# Mutations in a minibinder against a DUF2190 family protein

The target is a DUF2190 family protein from a Chloroflexota bacterium.

Target sequence: MAALSGQKTVTTAGTAEALGSVNVQGPLMVKALTTNTGLAYIGNDGAGDVASTNGLPLLAGDVVVFDWVGNLASIMVDVAVDGEGVAWIVLDL

Starting binder sequence: SEEEFERRLEELMTEALRAAKRGDVREFRRLQRELQALQREAAGRRAEVVLGRMKDGRAMFAFAARGSEELPLERHRILRRAKRRVAAE

A model of the two together, with the target as the first chain:
């Protein structure tokens, strides 16, 4: 049974990590953790695509909904502050 | 009005899905620009709609908002209506 929600933190700011490995095959909500003090960045599956200059920046509590995600590994996350991150939830249950 | 914005948004989404389906890249890029213009007209507390083109040519939408889950979900519902319209064709 795949998880329907979760959280992802990035250990080292500047080193992007995959959002997860769950097979979604549908819409996905991502929210920057409300406890973040810096920006989170969301990008596609390319290395370096989620840096502060080329990623989608999210302030704490900001939300993005993707209309389709195959697998969470297709979404890369980075942060400005070590150990910060995002939460996600699968939609259209 | 909000109602008019939603009608215009749904039409743009529908047109973008059609353009993507037939591989009309020029029209798809025109619709991306029209979407940006529509959102500038409606500046404020609305969810941002982002339209992209996947490597396989399909349209992909993302909906973003500050501190609100409700606004992006409302925009997603509009997209679902547009997708149903295109599927019925």
């Amino acid at each position: 049974m795949a998880a329907l929600s979760g959280q992802k933190t990035v250990t080292t700011a500047g080193t992007a990590e995959a959002l997860g490995s769950v097979n979604v095959q549908g819409p996905l909500m991502v929210k920057a953790l409300t406890t973040n003090t810096g920006l989170a960045y969301i990008g596609n599956d390319g290395a370096g695509d989620v840096a502060s200059t080329n990623g989608l920046p999210l302030l704490a509590g900001d939300v993005v909904v993707f209309d389709w995600v195959g697998n969470l590994a297709s979404i890369m996350v980075d942060v400005a502050v070590d150990g910060e991150g995002v939460a996600w939830i699968v939609l259209d249950l | 009005s909000e109602e008019e914005f939603e009608r215009r948004l749904e039409e743009l989404m529908t047109e973008a899905l059609r353009a993507a389906k037939r591989g009309d890249v020029r029209e798809f890029r025109r619709l991306q620009r029209e979407l940006q213009a529509l959102q500038r007209e409606a500046a404020g507390r609305r969810a941002e709609v982002v339209l992209g083109r996947m490597k396989d040519g399909r349209a992909m939408f993302a909906f973003a908002a500050r501190g609100s889950e409700e606004l992006p979900l409302e925009r997603h519902r509009i997209l679902r209506r547009a997708k149903r319209r295109v599927a019925a064709e």

Every structure and every judgement of binding here comes from computation, not measurement.

## Trial 1: G67N/H76Y

The binder mutations G67N/H76Y make the modelled interaction much stronger than in the starting design. Loop residue 67 keeps its backbone hydrogen bond with target G61, and helix residue 76 still rests against target P27 and D67. These unchanged contacts do not explain the gain, and neither mutation can be credited alone. This variant becomes the reference, on which trials build until it is replaced.

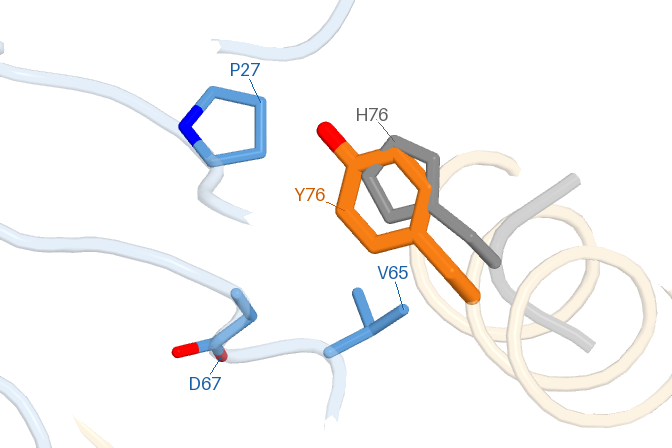
H76Y near target P27, V65 and D67, with the old side chain gray, the new one orange and target residues blue. Here and below, any dashes link polar atoms that lie close in one sampled model; some don't hold up in repeat predictions, and the text doesn't count them.

## Trial 2: R66G

R66G is predicted to bind worse than the reference. On the binder's second strand, arginine lies against target L59 and D62 and forms a salt bridge with the latter. Glycine only grazes D62, so the loss probably reflects both missing charge and missing bulk.

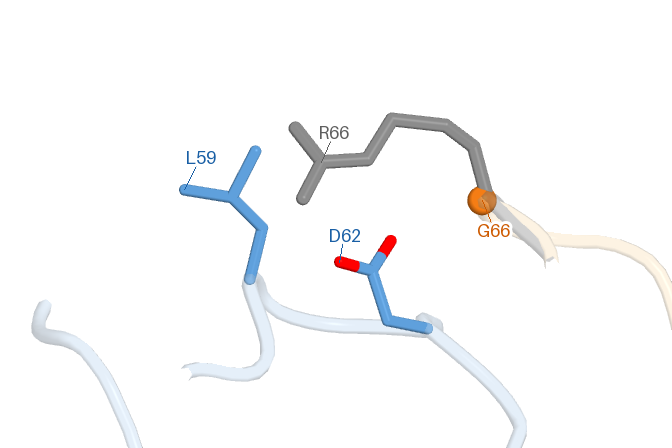
R66G beside target L59 and D62.

## Trial 3: G23R/F63L

G23R/F63L is a far poorer predicted binder. Loop position 23 has no lasting target contact in either form. Strand residue 63 keeps its backbone hydrogen bond with target V65 but loses its packing there. The binder shifts, breaking its links to target G61, M29 and K31, while binder L71 meets target V63 and V65. F63L is the likelier cause, though it is not isolated.

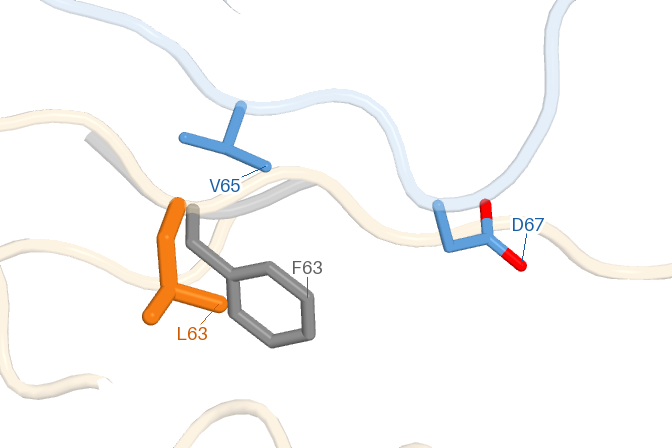
F63L with target V65 and D67.

## Trial 4: L79V

With L79V, the modelled interaction gets much weaker. Leucine reaches from the binder's third helix to target D67, whereas the variant cannot be placed reliably on the target. Valine is shorter and less suited to helices, and either property could matter.

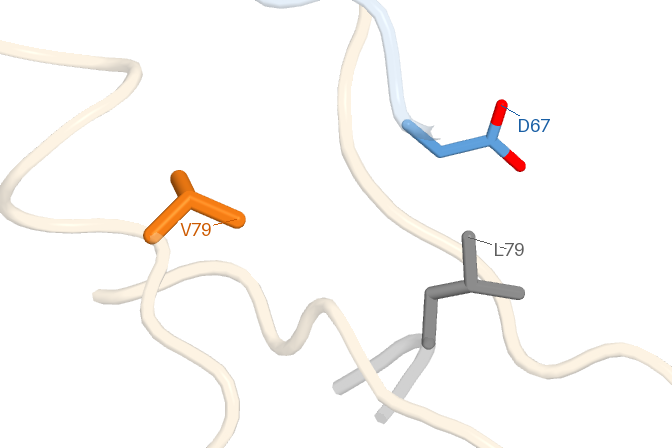
L79V near target D67, with the variant laid onto the reference pose.

## Trial 5: R66A/E69D

R66A/E69D is expected to hurt greatly. Alanine gives up the salt bridge with target D62 and the contact with L59. In the third helix, the shorter aspartate retains target M29 and the salt bridge with K31, but no longer reaches V63. Binder N67 also loses its backbone bond with target G61. These losses may add up.

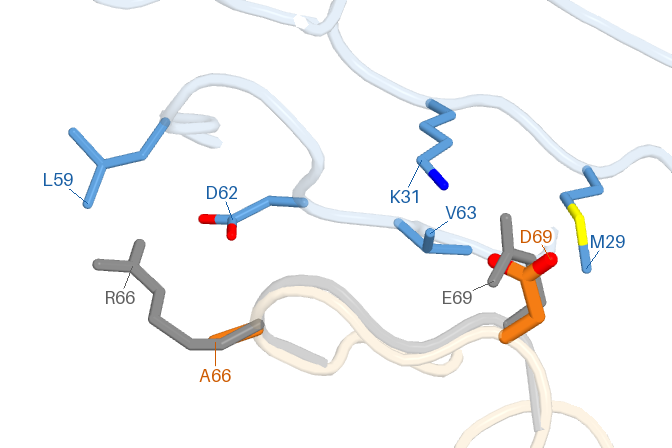
R66A/E69D among target M29, K31, L59, D62 and V63.

## Trial 6: M60R

M60R weakens the modelled interaction. Methionine, on the second strand, only brushes target D67 in the reference; arginine instead forms a hydrogen bond with target N44. The new bond does not account for the decline, although stripping water from a charged group may be costly.

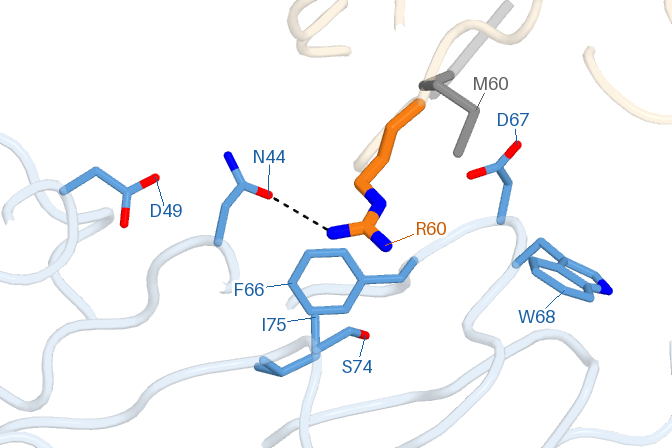
M60R with nearby target residues including N44, F66, D67 and W68.

## Trial 7: R53P/N67G

R53P/N67G is predicted to bind much worse. Proline removes a faint contact between the binder's first strand and target D49, while the restored glycine keeps the backbone bond with target G61. Proline may distort the strand and glycine may loosen the loop, but their effects cannot be separated.

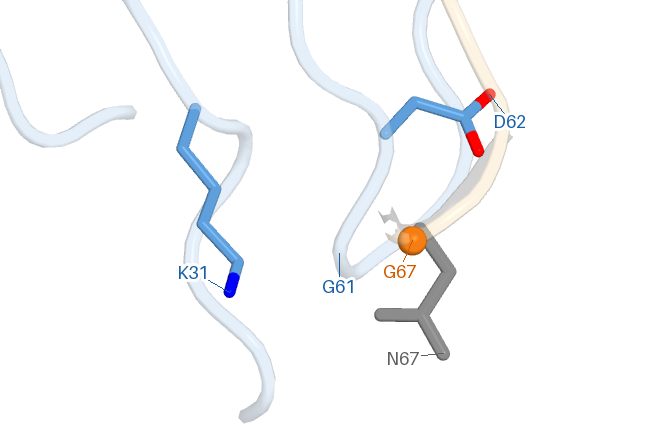
N67G near target K31, G61 and D62.

## Trial 8: R66A/E69L

Combining R66A/E69L gives a far poorer predicted binder. No dependable binding arrangement emerges. The original side chains form salt bridges with target D62 and K31, respectively, and the nonpolar replacements can supply neither, which plausibly explains the result.

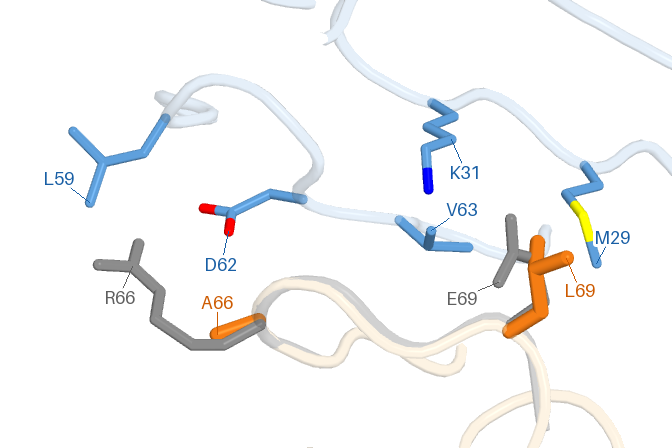
R66A/E69L with target M29, K31, L59, D62 and V63.

## Trial 9: R66V

R66V makes the modelled interaction much weaker, and the binder's placement becomes uncertain. Valine generally suits strands, but it lacks the reach and charge with which arginine engages target L59 and D62. Suiting the strand appears to be insufficient here.

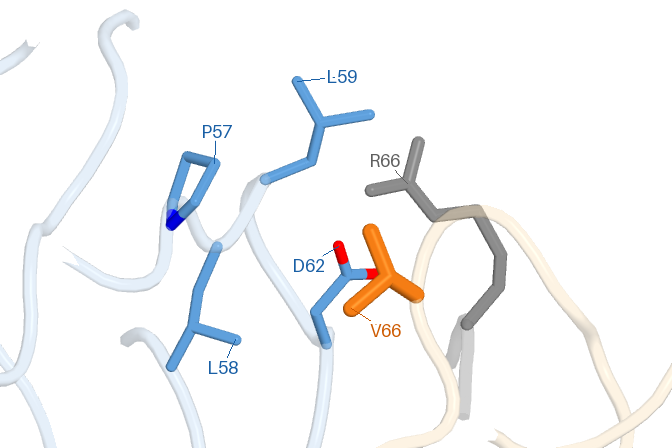
R66V beside target P57, L58, L59 and D62.

## Trial 10: A59F

A59F is expected to hurt severely. This second-strand alanine makes only slight contact with target D67, and the variant has no trustworthy pose. The large ring might disturb the binder's own packing, but the contacts do not establish a cause.

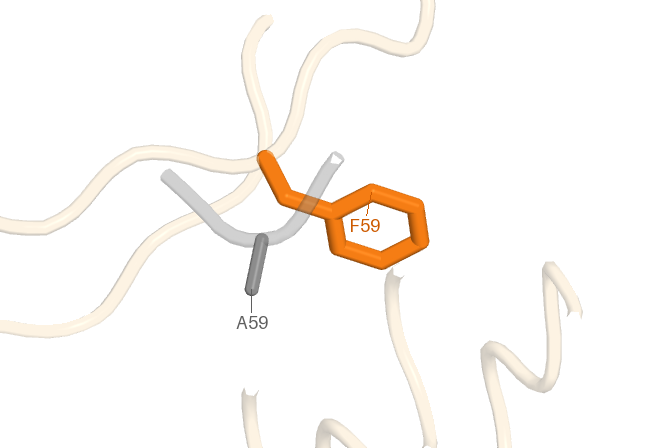
A59F, with no target residue close enough to be drawn.

## Trial 11: R53K

R53K is predicted to bind far worse. Arginine skims target D49, whereas lysine settles against target D45 and forms a salt bridge. Elsewhere, binder N67 loses its backbone bond with target G61, and binder E69 loses target M29 and K31. The new ion pair seems a poor exchange for these contacts.

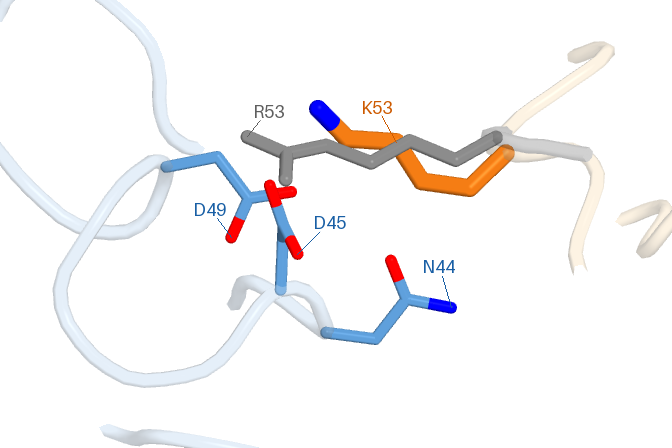
R53K near target N44, D45 and D49, with the old binder laid onto the new pose.

## Trial 12: M60A/K83P

The modelled interaction weakens sharply with M60A/K83P, and no reliable complex is obtained. In the reference, both positions meet target D67, methionine lightly and lysine through a salt bridge. Proline cannot form that bridge and may disrupt the third helix, though alanine could also contribute.

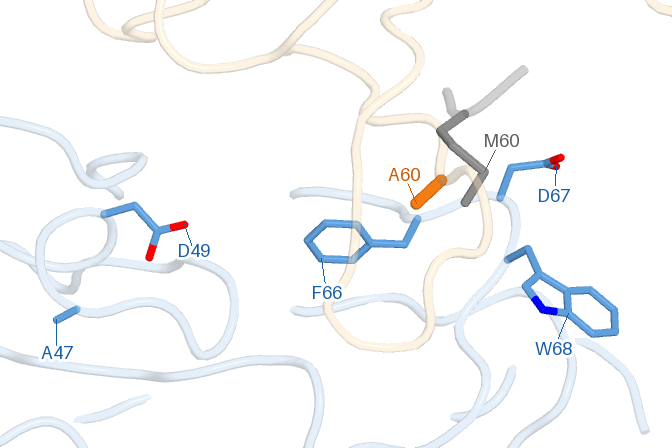
M60A with target A47, D49, F66, D67 and W68.

## Trial 13: R66K

R66K is a poorer predicted binder. Lysine still touches target D62 but loses the salt bridge and the contact with target L59. New contacts elsewhere, including binder M54 against target W68, do not compensate. Arginine's length and broad guanidinium group seem to matter beyond its positive charge.

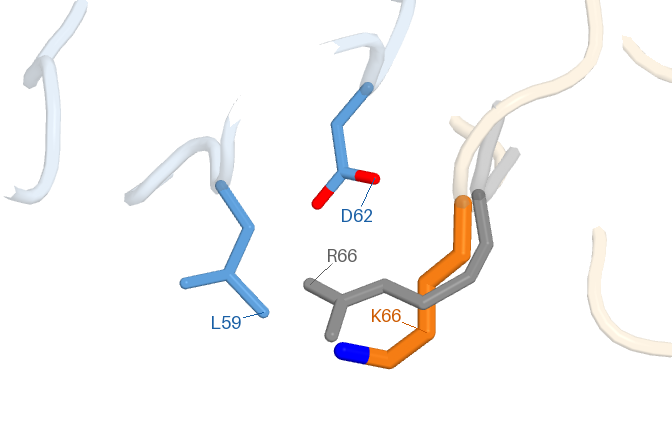
R66K beside target L59 and D62.

## Trial 14: A64V

With A64V, the design is predicted to bind much worse. Binder A64 sits at the fringe of target V63 and V64, and the variant finds no well-defined position. A branched side chain may crowd the closely paired strands.

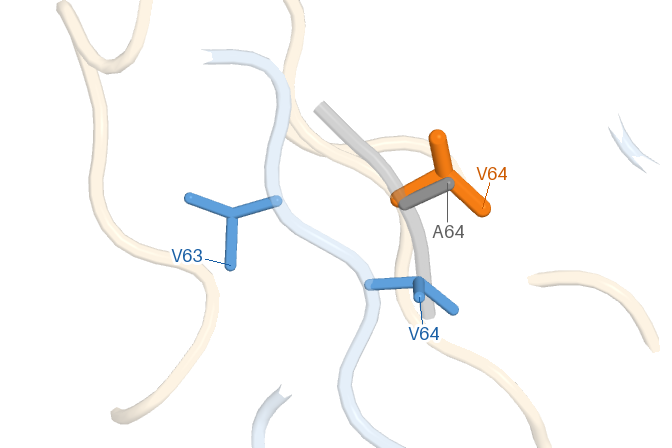
Binder mutation A64V opposite target V63 and V64.

## Trial 15: R58K/E69K

R58K/E69K greatly weakens the modelled interaction. Strand position 58 loses a glancing contact with target W68. Binder K69 still lies against target M29 and V63, but the salt bridge with K31 disappears, as does a hydrogen bond from binder F61 to target D67. Charge reversal beside the target lysine is a likely contributor, though it is not tested alone.

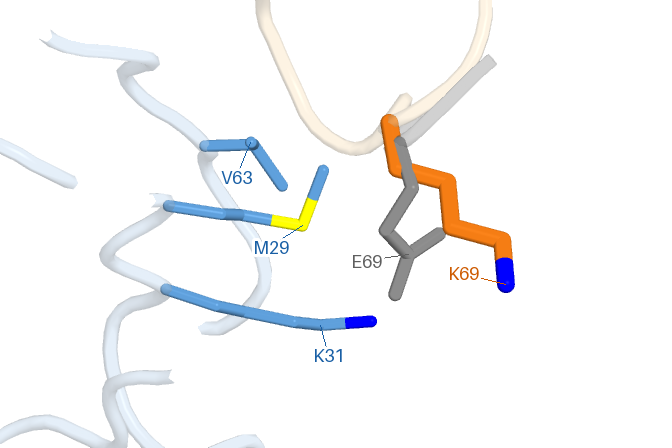
E69K near target M29, K31 and V63.

## Trial 16: L51F/S68Y

L51F/S68Y is expected to hurt considerably, leaving the bound arrangement unresolved. In the reference, first-strand L51 has no persistent target contact, and loop residue S68 just reaches target G61 and V63. Either aromatic ring could be hard to accommodate; the contacts cannot say which.

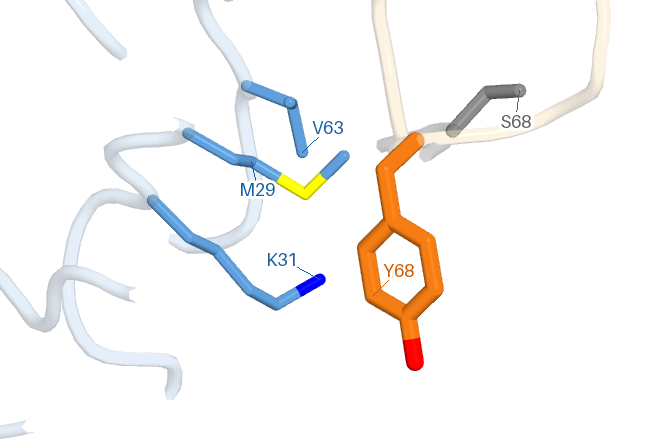
S68Y with target M29, K31 and V63.

## Trial 17: F63L/A65E

F63L/A65E yields a much poorer predicted binder, without a convincing pose. The original residues make backbone hydrogen bonds with target V65 and V63, respectively. Removing a ring and adding a charge beside these valines may unsettle the strand pairing.

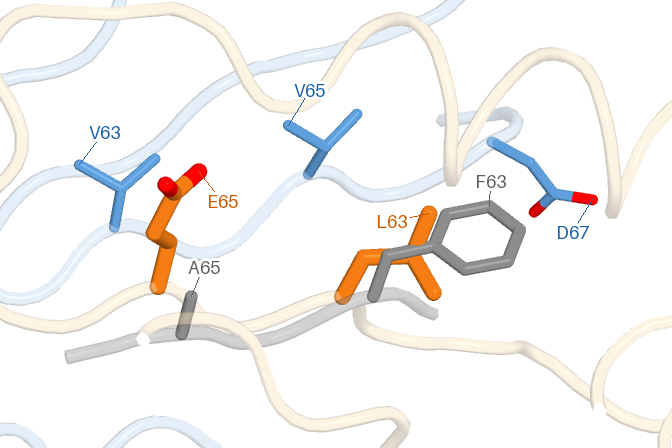
F63L/A65E opposite target V63, V65 and D67.

## Trial 18: M60H

M60H is predicted to bind better. Where methionine only brushes target D67, histidine hydrogen-bonds to it and lies against target W68. Binder A64 gains packing against target V64, while binder F61 and F63 lose theirs against target D67 and V65. A compact polar ring seems to suit this site better than flexible methionine or arginine. The mutation is kept.

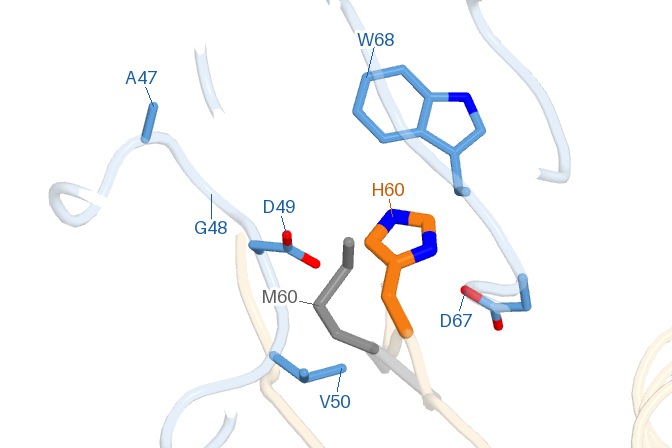
M60H with nearby target residues including D49, D67 and W68.

## The final design: M60H/G67N/H76Y

The best design overall carries M60H/G67N/H76Y. It is predicted to bind far better than the starting design, and its interface is modelled with confidence.

Final binder sequence: SEEEFERRLEELMTEALRAAKRGDVREFRRLQRELQALQREAAGRRAEVVLGRMKDGRAHFAFAARNSEELPLERYRILRRAKRRVAAE

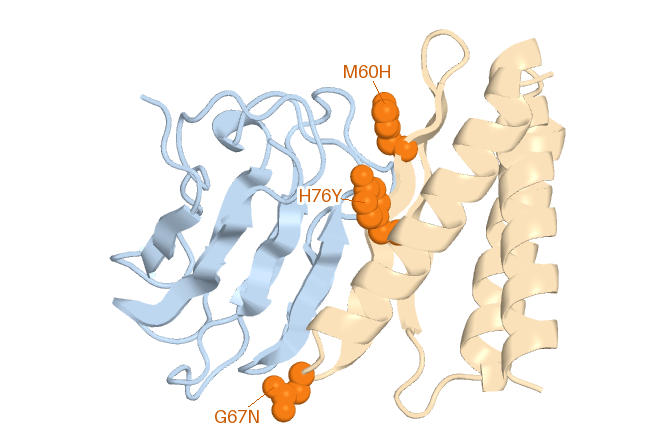
The final complex, with the target pale blue, the binder pale orange and the side chains changed by M60H/G67N/H76Y as orange spheres.

## What this target wants from a binder

The predictions favor a strand that pairs with the target's backbone. Binder F61, F63 and A65, followed by loop residue N67, hydrogen-bond to target D67, V65, V63 and G61, respectively. Along this strand, the preferred side chains are histidine at 60 for target D67 and W68, a small alanine at 64, and arginine at 66 for target L59 and D62.

The binder's third helix supplies complementary charges, pairing E69 with target K31 and K83 with target D67. Between them, nonpolar P72, L73 and L79 provide packing. In the final model, binder Y76 rests against target P27, V65 and D67 and hydrogen-bonds to target D92, while binder N67 adds a backbone hydrogen bond to target D62. The predicted benefit of these two residues is established only as a pair.

The predictions argue against replacing binder R66, even with lysine, enlarging A59 or A64, shortening L79, or introducing R53K or M60R. Paired mutations suggest, less directly, keeping F63 and E69 and avoiding new prolines in strands or helices. An added hydrogen bond or salt bridge does not by itself make a better predicted binder.